The target was an acylglycerol kinase family protein from Parageobacillus toebii: MKLYFIVNPAAKNGRCKKVWKRLEKVLRQKHISYEVFFTEKQGDGKRIARQIIESTSETAAIIAIGGNGTVHEIANGVFPFKHGIVGNIPAGTGNDFSRGIRIPNHPRK

The starting binder was a nanobody, numbered sequentially along its chain: QVQLQESGGGSVQPGGSLTLSCAASGYTGGILNMGWFRQAPGKENEGVAAIDIRYGDTTYADSVKGRFTISRDNAKDTVYLRMNSLKPEDTAIYYCASLNFSEGGYFAYYYWGQGTQVTVSS

Structure prediction before any mutation:
Amino acid sequence: MKLYFIVNPAAKNGRCKKVWKRLEKVLRQKHISYEVFFTEKQGDGKRIARQIIESTSETAAIIAIGGNGTVHEIANGVFPFKHGIVGNIPAGTGNDFSRGIRIPNHPRK
Amino acid sequence: QVQLQESGGGSVQPGGSLTLSCAASGYTGGILNMGWFRQAPGKENEGVAAIDIRYGDTTYADSVKGRFTISRDNAKDTVYLRMNSLKPEDTAIYYCASLNFSEGGYFAYYYWGQGTQVTVSS
Repeated sequence: MKLYFIVNPAAKNGRCKKVWKRLEKVLRQKHISYEVFFTEKQGDGKRIARQIIESTSETAAIIAIGGNGTVHEIANGVFPFKHGIVGNIPAGTGNDFSRGIRIPNHPRK
Repeated sequence: QVQLQESGGGSVQPGGSLTLSCAASGYTGGILNMGWFRQAPGKENEGVAAIDIRYGDTTYADSVKGRFTISRDNAKDTVYLRMNSLKPEDTAIYYCASLNFSEGGYFAYYYWGQGTQVTVSS
């Protein structure tokens, strides 16, 4: 399974950028492989998610850091591909995800 | 747990129309989109159409663009797939699907209905 982050660094008055920086430290400390992409405008989340999901047949976790707009754009880009898992890390005040990111098993039909 | 209830399948002649519906219940997290997948005999599932529950954006497979329309009711609990100009190639089991988060989870998964048969034959 591959990890991909789509970050809107301007979201929540810049809080999403801070959330990403803290998460990136944890990922590097744990030697977790990932790719990251940053959005600049509305629609980027869909476009980037589509490019990711089309680039691999491996299970891909595509994780939003950017609020509801970003997570919905990613979801719309992953349809209709079943090997995409959509994640959302809340960018609310005081959230702390450094304590353990658990990667789920992909559900099977 | 999410439950999806489909209806509206049946048999129709080429050029005919059908409307499928799907009601969602039992979800505890947010729904991102709802849509339809189909599986023809001996083929893999393919996505047909999806609608974003919050923003209303729609996505269609190229094979159905201009013929199929996905919509939702005002309560956002039910989605519809209006299928016009049906062709024999549209014959399949149509599955309603909901992409939504589990309670307390950071990840969203597709949940599936039981499927409804659509048959288009001369």

All structures and effects on binding were computed by a model, and none was measured.

The first design made the replacement D52→E in the binder's CDR2, where the aspartate hydrogen-bonded to target H72 and N76. By the model, it was far less likely to bind, and no reliable pose emerged. Glutamate keeps the charge but adds a carbon, so these bonds probably depended on reach.

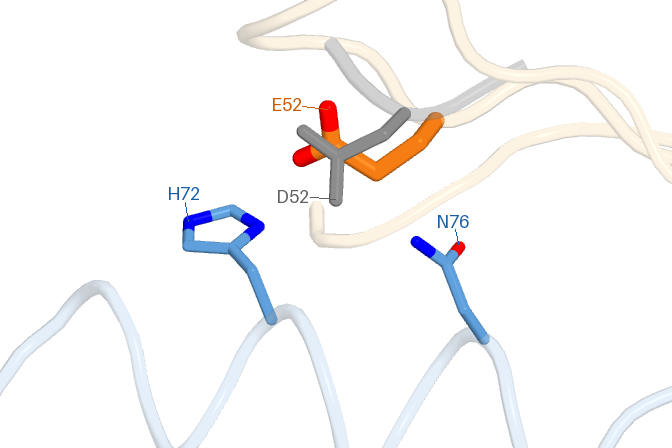
D52→E beside target H72 and N76, with the old side chain gray, the new one orange and target residues blue. Dashes in these pictures mark polar contacts in a single prediction; some don't hold up in repeat predictions, and the text doesn't count them.

Next came Y110→N in CDR3, at a tyrosine that only grazed target F79. The model rated binding much less likely and could not place the nanobody with confidence. So faint a contact does not explain the loss.

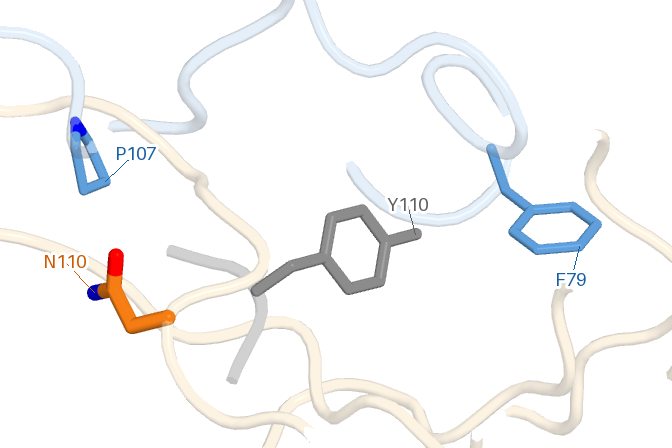
Y110→N, laid onto the earlier pose, near target F79 and P107.

F107→N changed a CDR3 ring nestled among target I63, I85, G87 and P104. Predicted binding was far less likely, again without a dependable pose. A small polar amide presumably could not fill this hydrophobic patch.

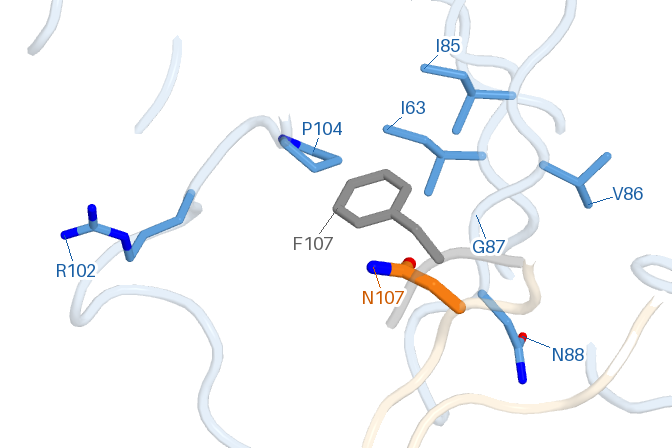
F107→N, laid onto the earlier pose, among target I63, I85, G87 and P104.

In CDR2, T59→Y replaced a threonine resting against target F79. This design was more likely to bind, by the model, and became the current lead. The tyrosine covered both F79 and P80, while binder Y110 also settled against F79. A broad ring probably buried more of this nonpolar surface.

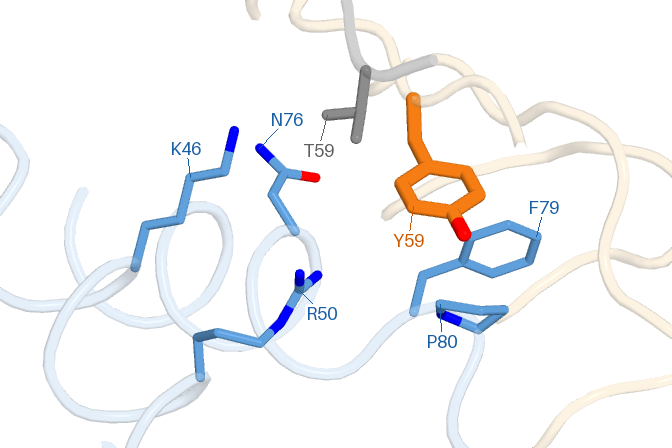
T59→Y with target K46, N76, F79 and P80.

On that background, Y110→R exchanged the tyrosine now lying against target F79. Binding became far less likely in the model, which found no convincing arrangement. The interface may have needed the ring's packing at this stage.

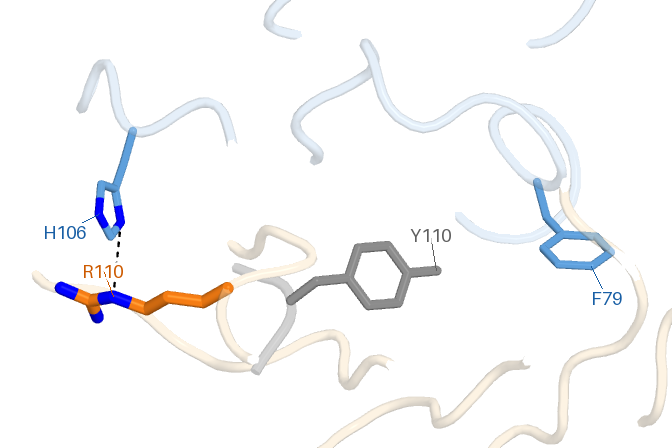
Y110→R near target F79 and H106.

N33→A shortened a CDR1 asparagine that just brushed target A75 and N76. The model judged the design much less likely to bind. Alanine held no steady contact, and binder Y59 lost its packing against target F79, suggesting that the asparagine helped position its surroundings.

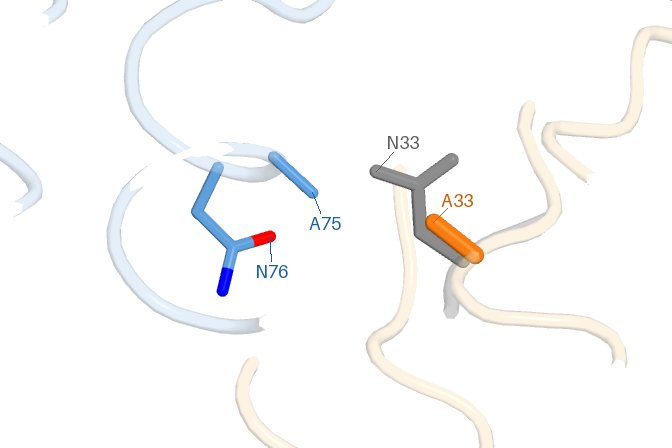
N33→A beside target A75 and N76.

Two CDR2 replacements then came together, A50→W/R54→E. The alanine had touched target F79, and the arginine target N68. The pair made binding more likely, by the model, and both were carried forward.

W50 lay against target F79 and P80 and hydrogen-bonded to the F79 backbone, while E54 touched target H72. Binder N33 gained packing against A75 and F79 and a hydrogen bond to N76, whereas binder Y59 left F79 and P80. Tryptophan, with its wide ring and hydrogen-bond donor, plausibly suited that patch, but neither replacement was tested alone.

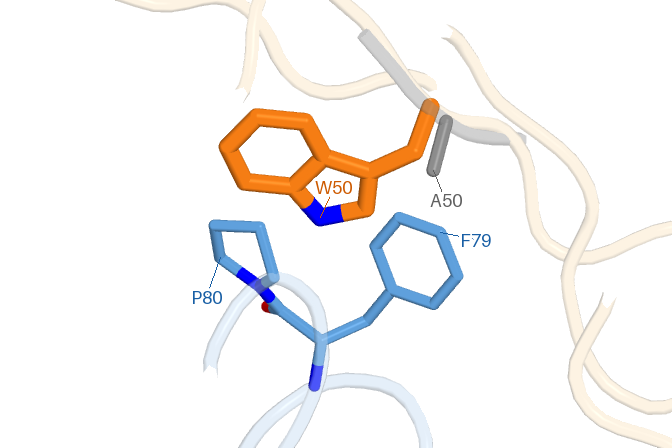
A50→W with target F79 and P80.

L32→Y altered a CDR1 leucine tucked against target V71, H72, A75 and V86. The result was far less likely to bind, according to the model, and had no trustworthy pose. Tyrosine was probably too long and rigid for a hollow that fitted leucine.

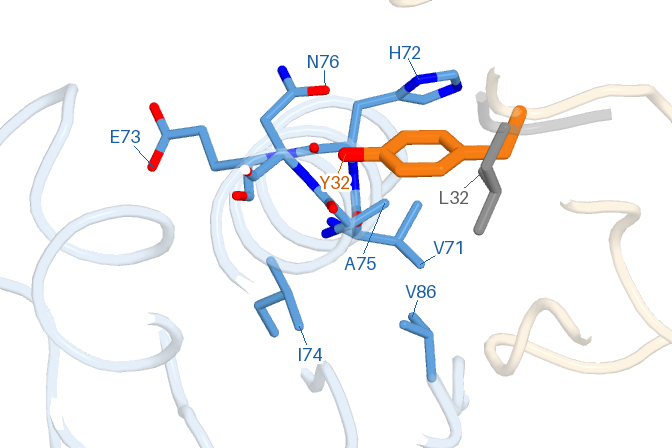
L32→Y, laid onto the earlier pose, among target V71, H72, A75 and V86.

The next design combined D52→E/Y59→F. In the current lead, D52 hydrogen-bonded to target H72 and N76, while Y59 touched target K46 and also bonded to N76. Modelled binding was much less likely. E52 kept only the bond to H72, F59 scarcely reached K46, and binder W50 lost its bond to the target backbone. Losing two hydrogen bonds to N76 is a plausible cause, though the earlier result with E52 suggests that it alone might have been enough.

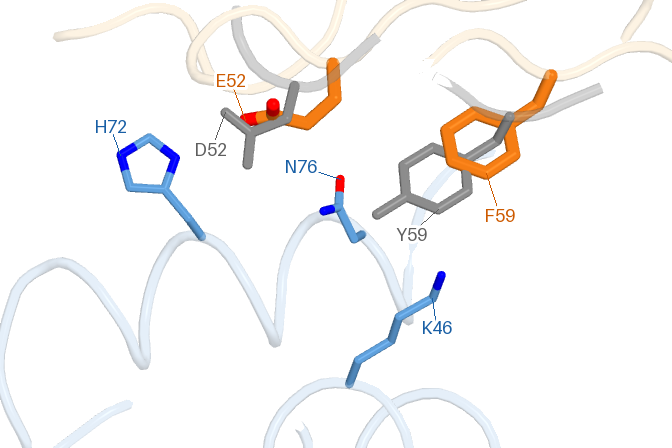
D52→E/Y59→F with target K46, H72 and N76.

Y110→R was then tried on the current lead, where the tyrosine lay against target F79, F81 and K82 and bonded to the F81 backbone. The model found this design more likely to bind, and it became the current lead. Arginine hydrogen-bonded to the backbones of both F79 and F81. Binder W50 switched its backbone bond from target F79 to N76, and binder N45 lost a bond to target K82.

Only A50→W/R54→E separated this design from the earlier one with arginine. That pair may have seated the target loop where arginine's several donors could reach its backbone carbonyls.

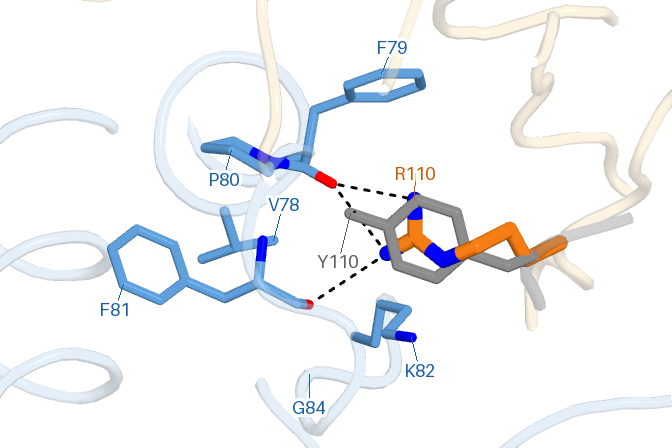
Y110→R beside target F79, P80, F81 and K82.

N33→A came up again, with the asparagine now packed against target A75 and F79 and bonded to N76. By the model, the design was less likely to bind. Alanine retained only the F79 contact, so the amide's hydrogen bond and extra bulk probably mattered.

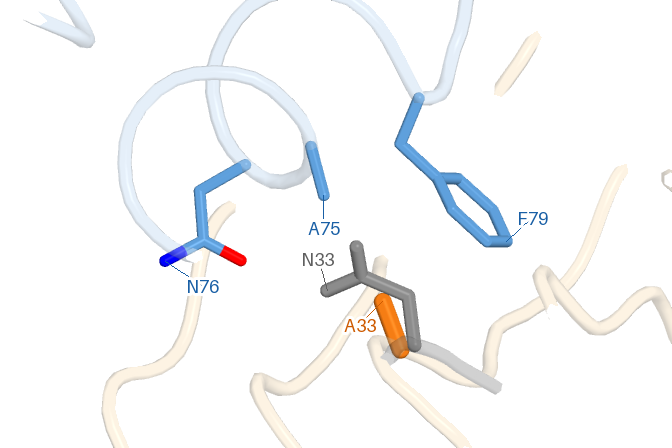
N33→A with target A75, N76 and F79.

I53→P/F107→Y changed a CDR2 isoleucine with no steady target contact and the phenylalanine lodged among target I63, I85, G87, F97 and P104. Together they made binding far less likely in the model. Y107 bonded to the backbones of target R102 and I103, but kept only P104 of its old partners. The hydroxyl may have drawn the ring out of its patch, or proline may have distorted CDR2; this design could not separate the two.

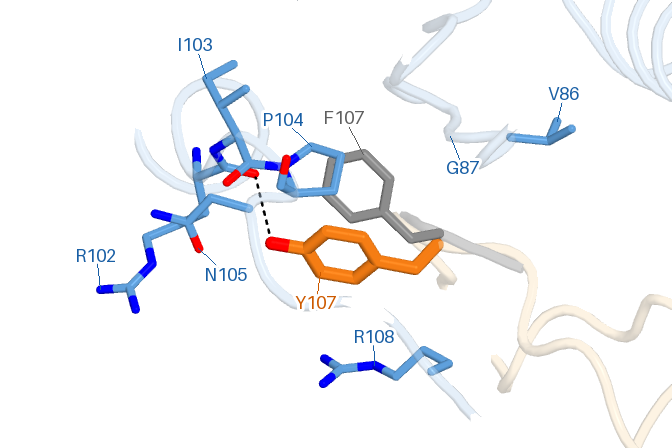
F107→Y near target G87, R102, I103 and P104.

S102→P replaced a serine in the binder's CDR3 that had no lasting contact with the target. The model considered binding about as likely as before, and the current lead stayed. Proline made no steady contact either, while binder F101 gained target G87 and binder L32 lost target V71. The loop apparently tolerated stiffening here.

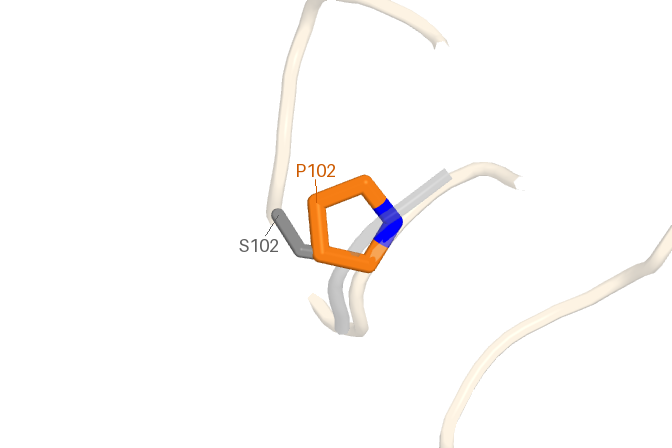
S102→P, with no target residue close enough to be drawn.

Y59→T restored the starting residue in place of a tyrosine that touched target K46 and N76 and bonded to the latter. This reversal was less likely to bind, by the model. Threonine formed a hydrogen bond to K46 but lost N76, suggesting that tyrosine's reach remained useful even after its partners had changed.

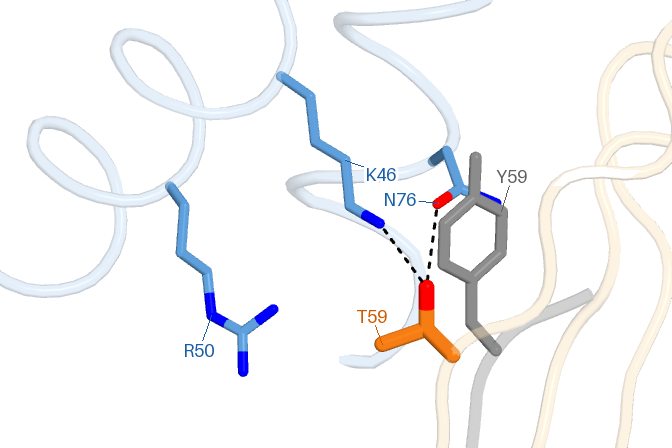
Y59→T with target K46, R50 and N76.

In CDR3, Y109→N exchanged a tyrosine that by now had no persistent target contact. The predicted likelihood of binding was essentially unchanged, and the replacement was not kept. Asparagine also found no steady partner, so this side chain probably contributed little in the current lead.

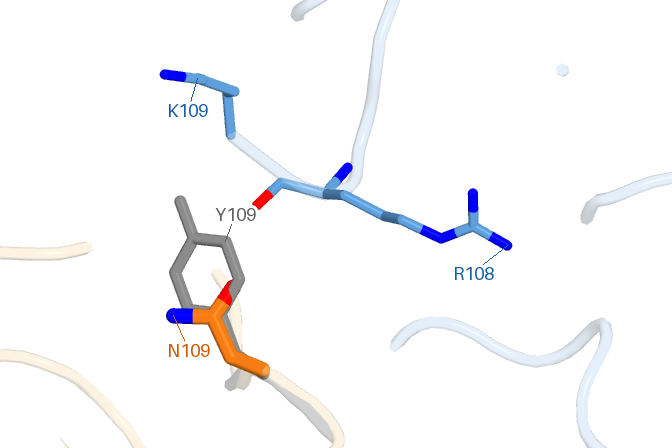
Y109→N near target R108 and K109.

N33→A/F107→Y replaced the asparagine bonded to target N76 and the phenylalanine in the patch around target I63 and I85. The model rated the design less likely to bind. A33 touched only target F79, while Y107 kept the ring's contacts and added packing and a backbone bond to target R102. Since N33→A alone had fared similarly, it could account for the loss, and tyrosine offered no evident rescue.

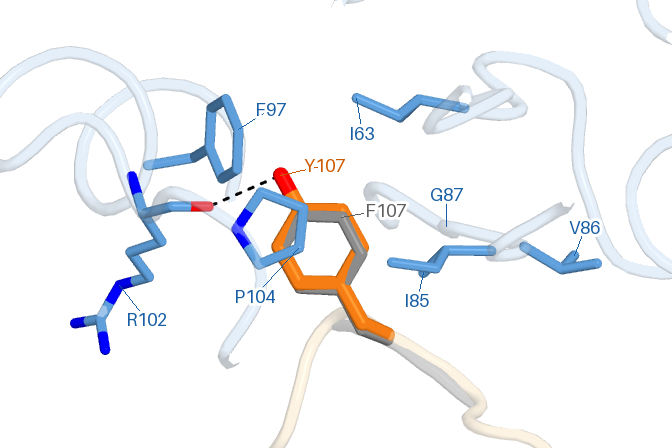
F107→Y among target I63, I85, G87, F97, R102 and P104.

The best design overall carried A50→W/R54→E/T59→Y/Y110→R. By the model, it was far more likely to bind than the starting nanobody, and its interface was predicted with confidence.

Its sequence was: QVQLQESGGGSVQPGGSLTLSCAASGYTGGILNMGWFRQAPGKENEGVAWIDIEYGDTYYADSVKGRFTISRDNAKDTVYLRMNSLKPEDTAIYYCASLNFSEGGYFAYRYWGQGTQVTVSS

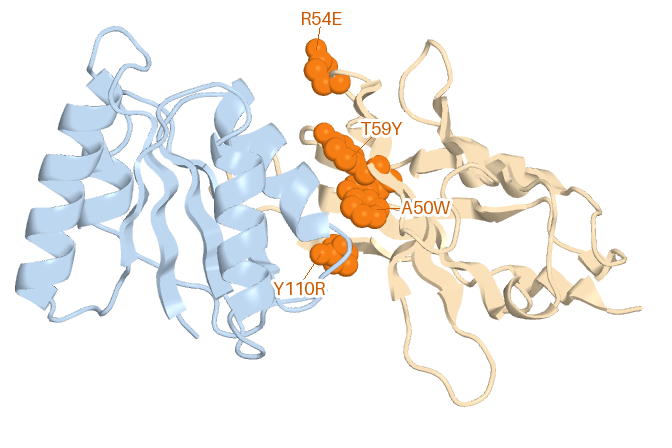
The whole final complex, with the target pale blue, the binder pale orange and side chains that differ from the start as orange spheres.

Along the target helix from V71 to F79, the predictions favored a compact hydrophobic side chain beside precisely placed polar ones. Binder L32 packed against V71, H72 and A75, the short acid D52 bonded to H72 and N76, and N33 and Y59 added bonds to N76. At target F79 to F81, they favored the broad ring of binder W50, which arrived together with E54, and backbone hydrogen bonds from R110, which helped only once that pair was present.

On the target's strands, the predictions favored an aromatic ring at binder position 107, with phenylalanine sufficient, flanked by backbone bonds from Y106 and A108 to target N88 and V86. Binder positions 102 and 109 tolerated the replacements tried. The changes to avoid, by the model, were a bulky ring at 32, a longer acid at 52, trimming the side chains at 33 or 59, a small amide at 107 or 110, and the pair I53→P/F107→Y.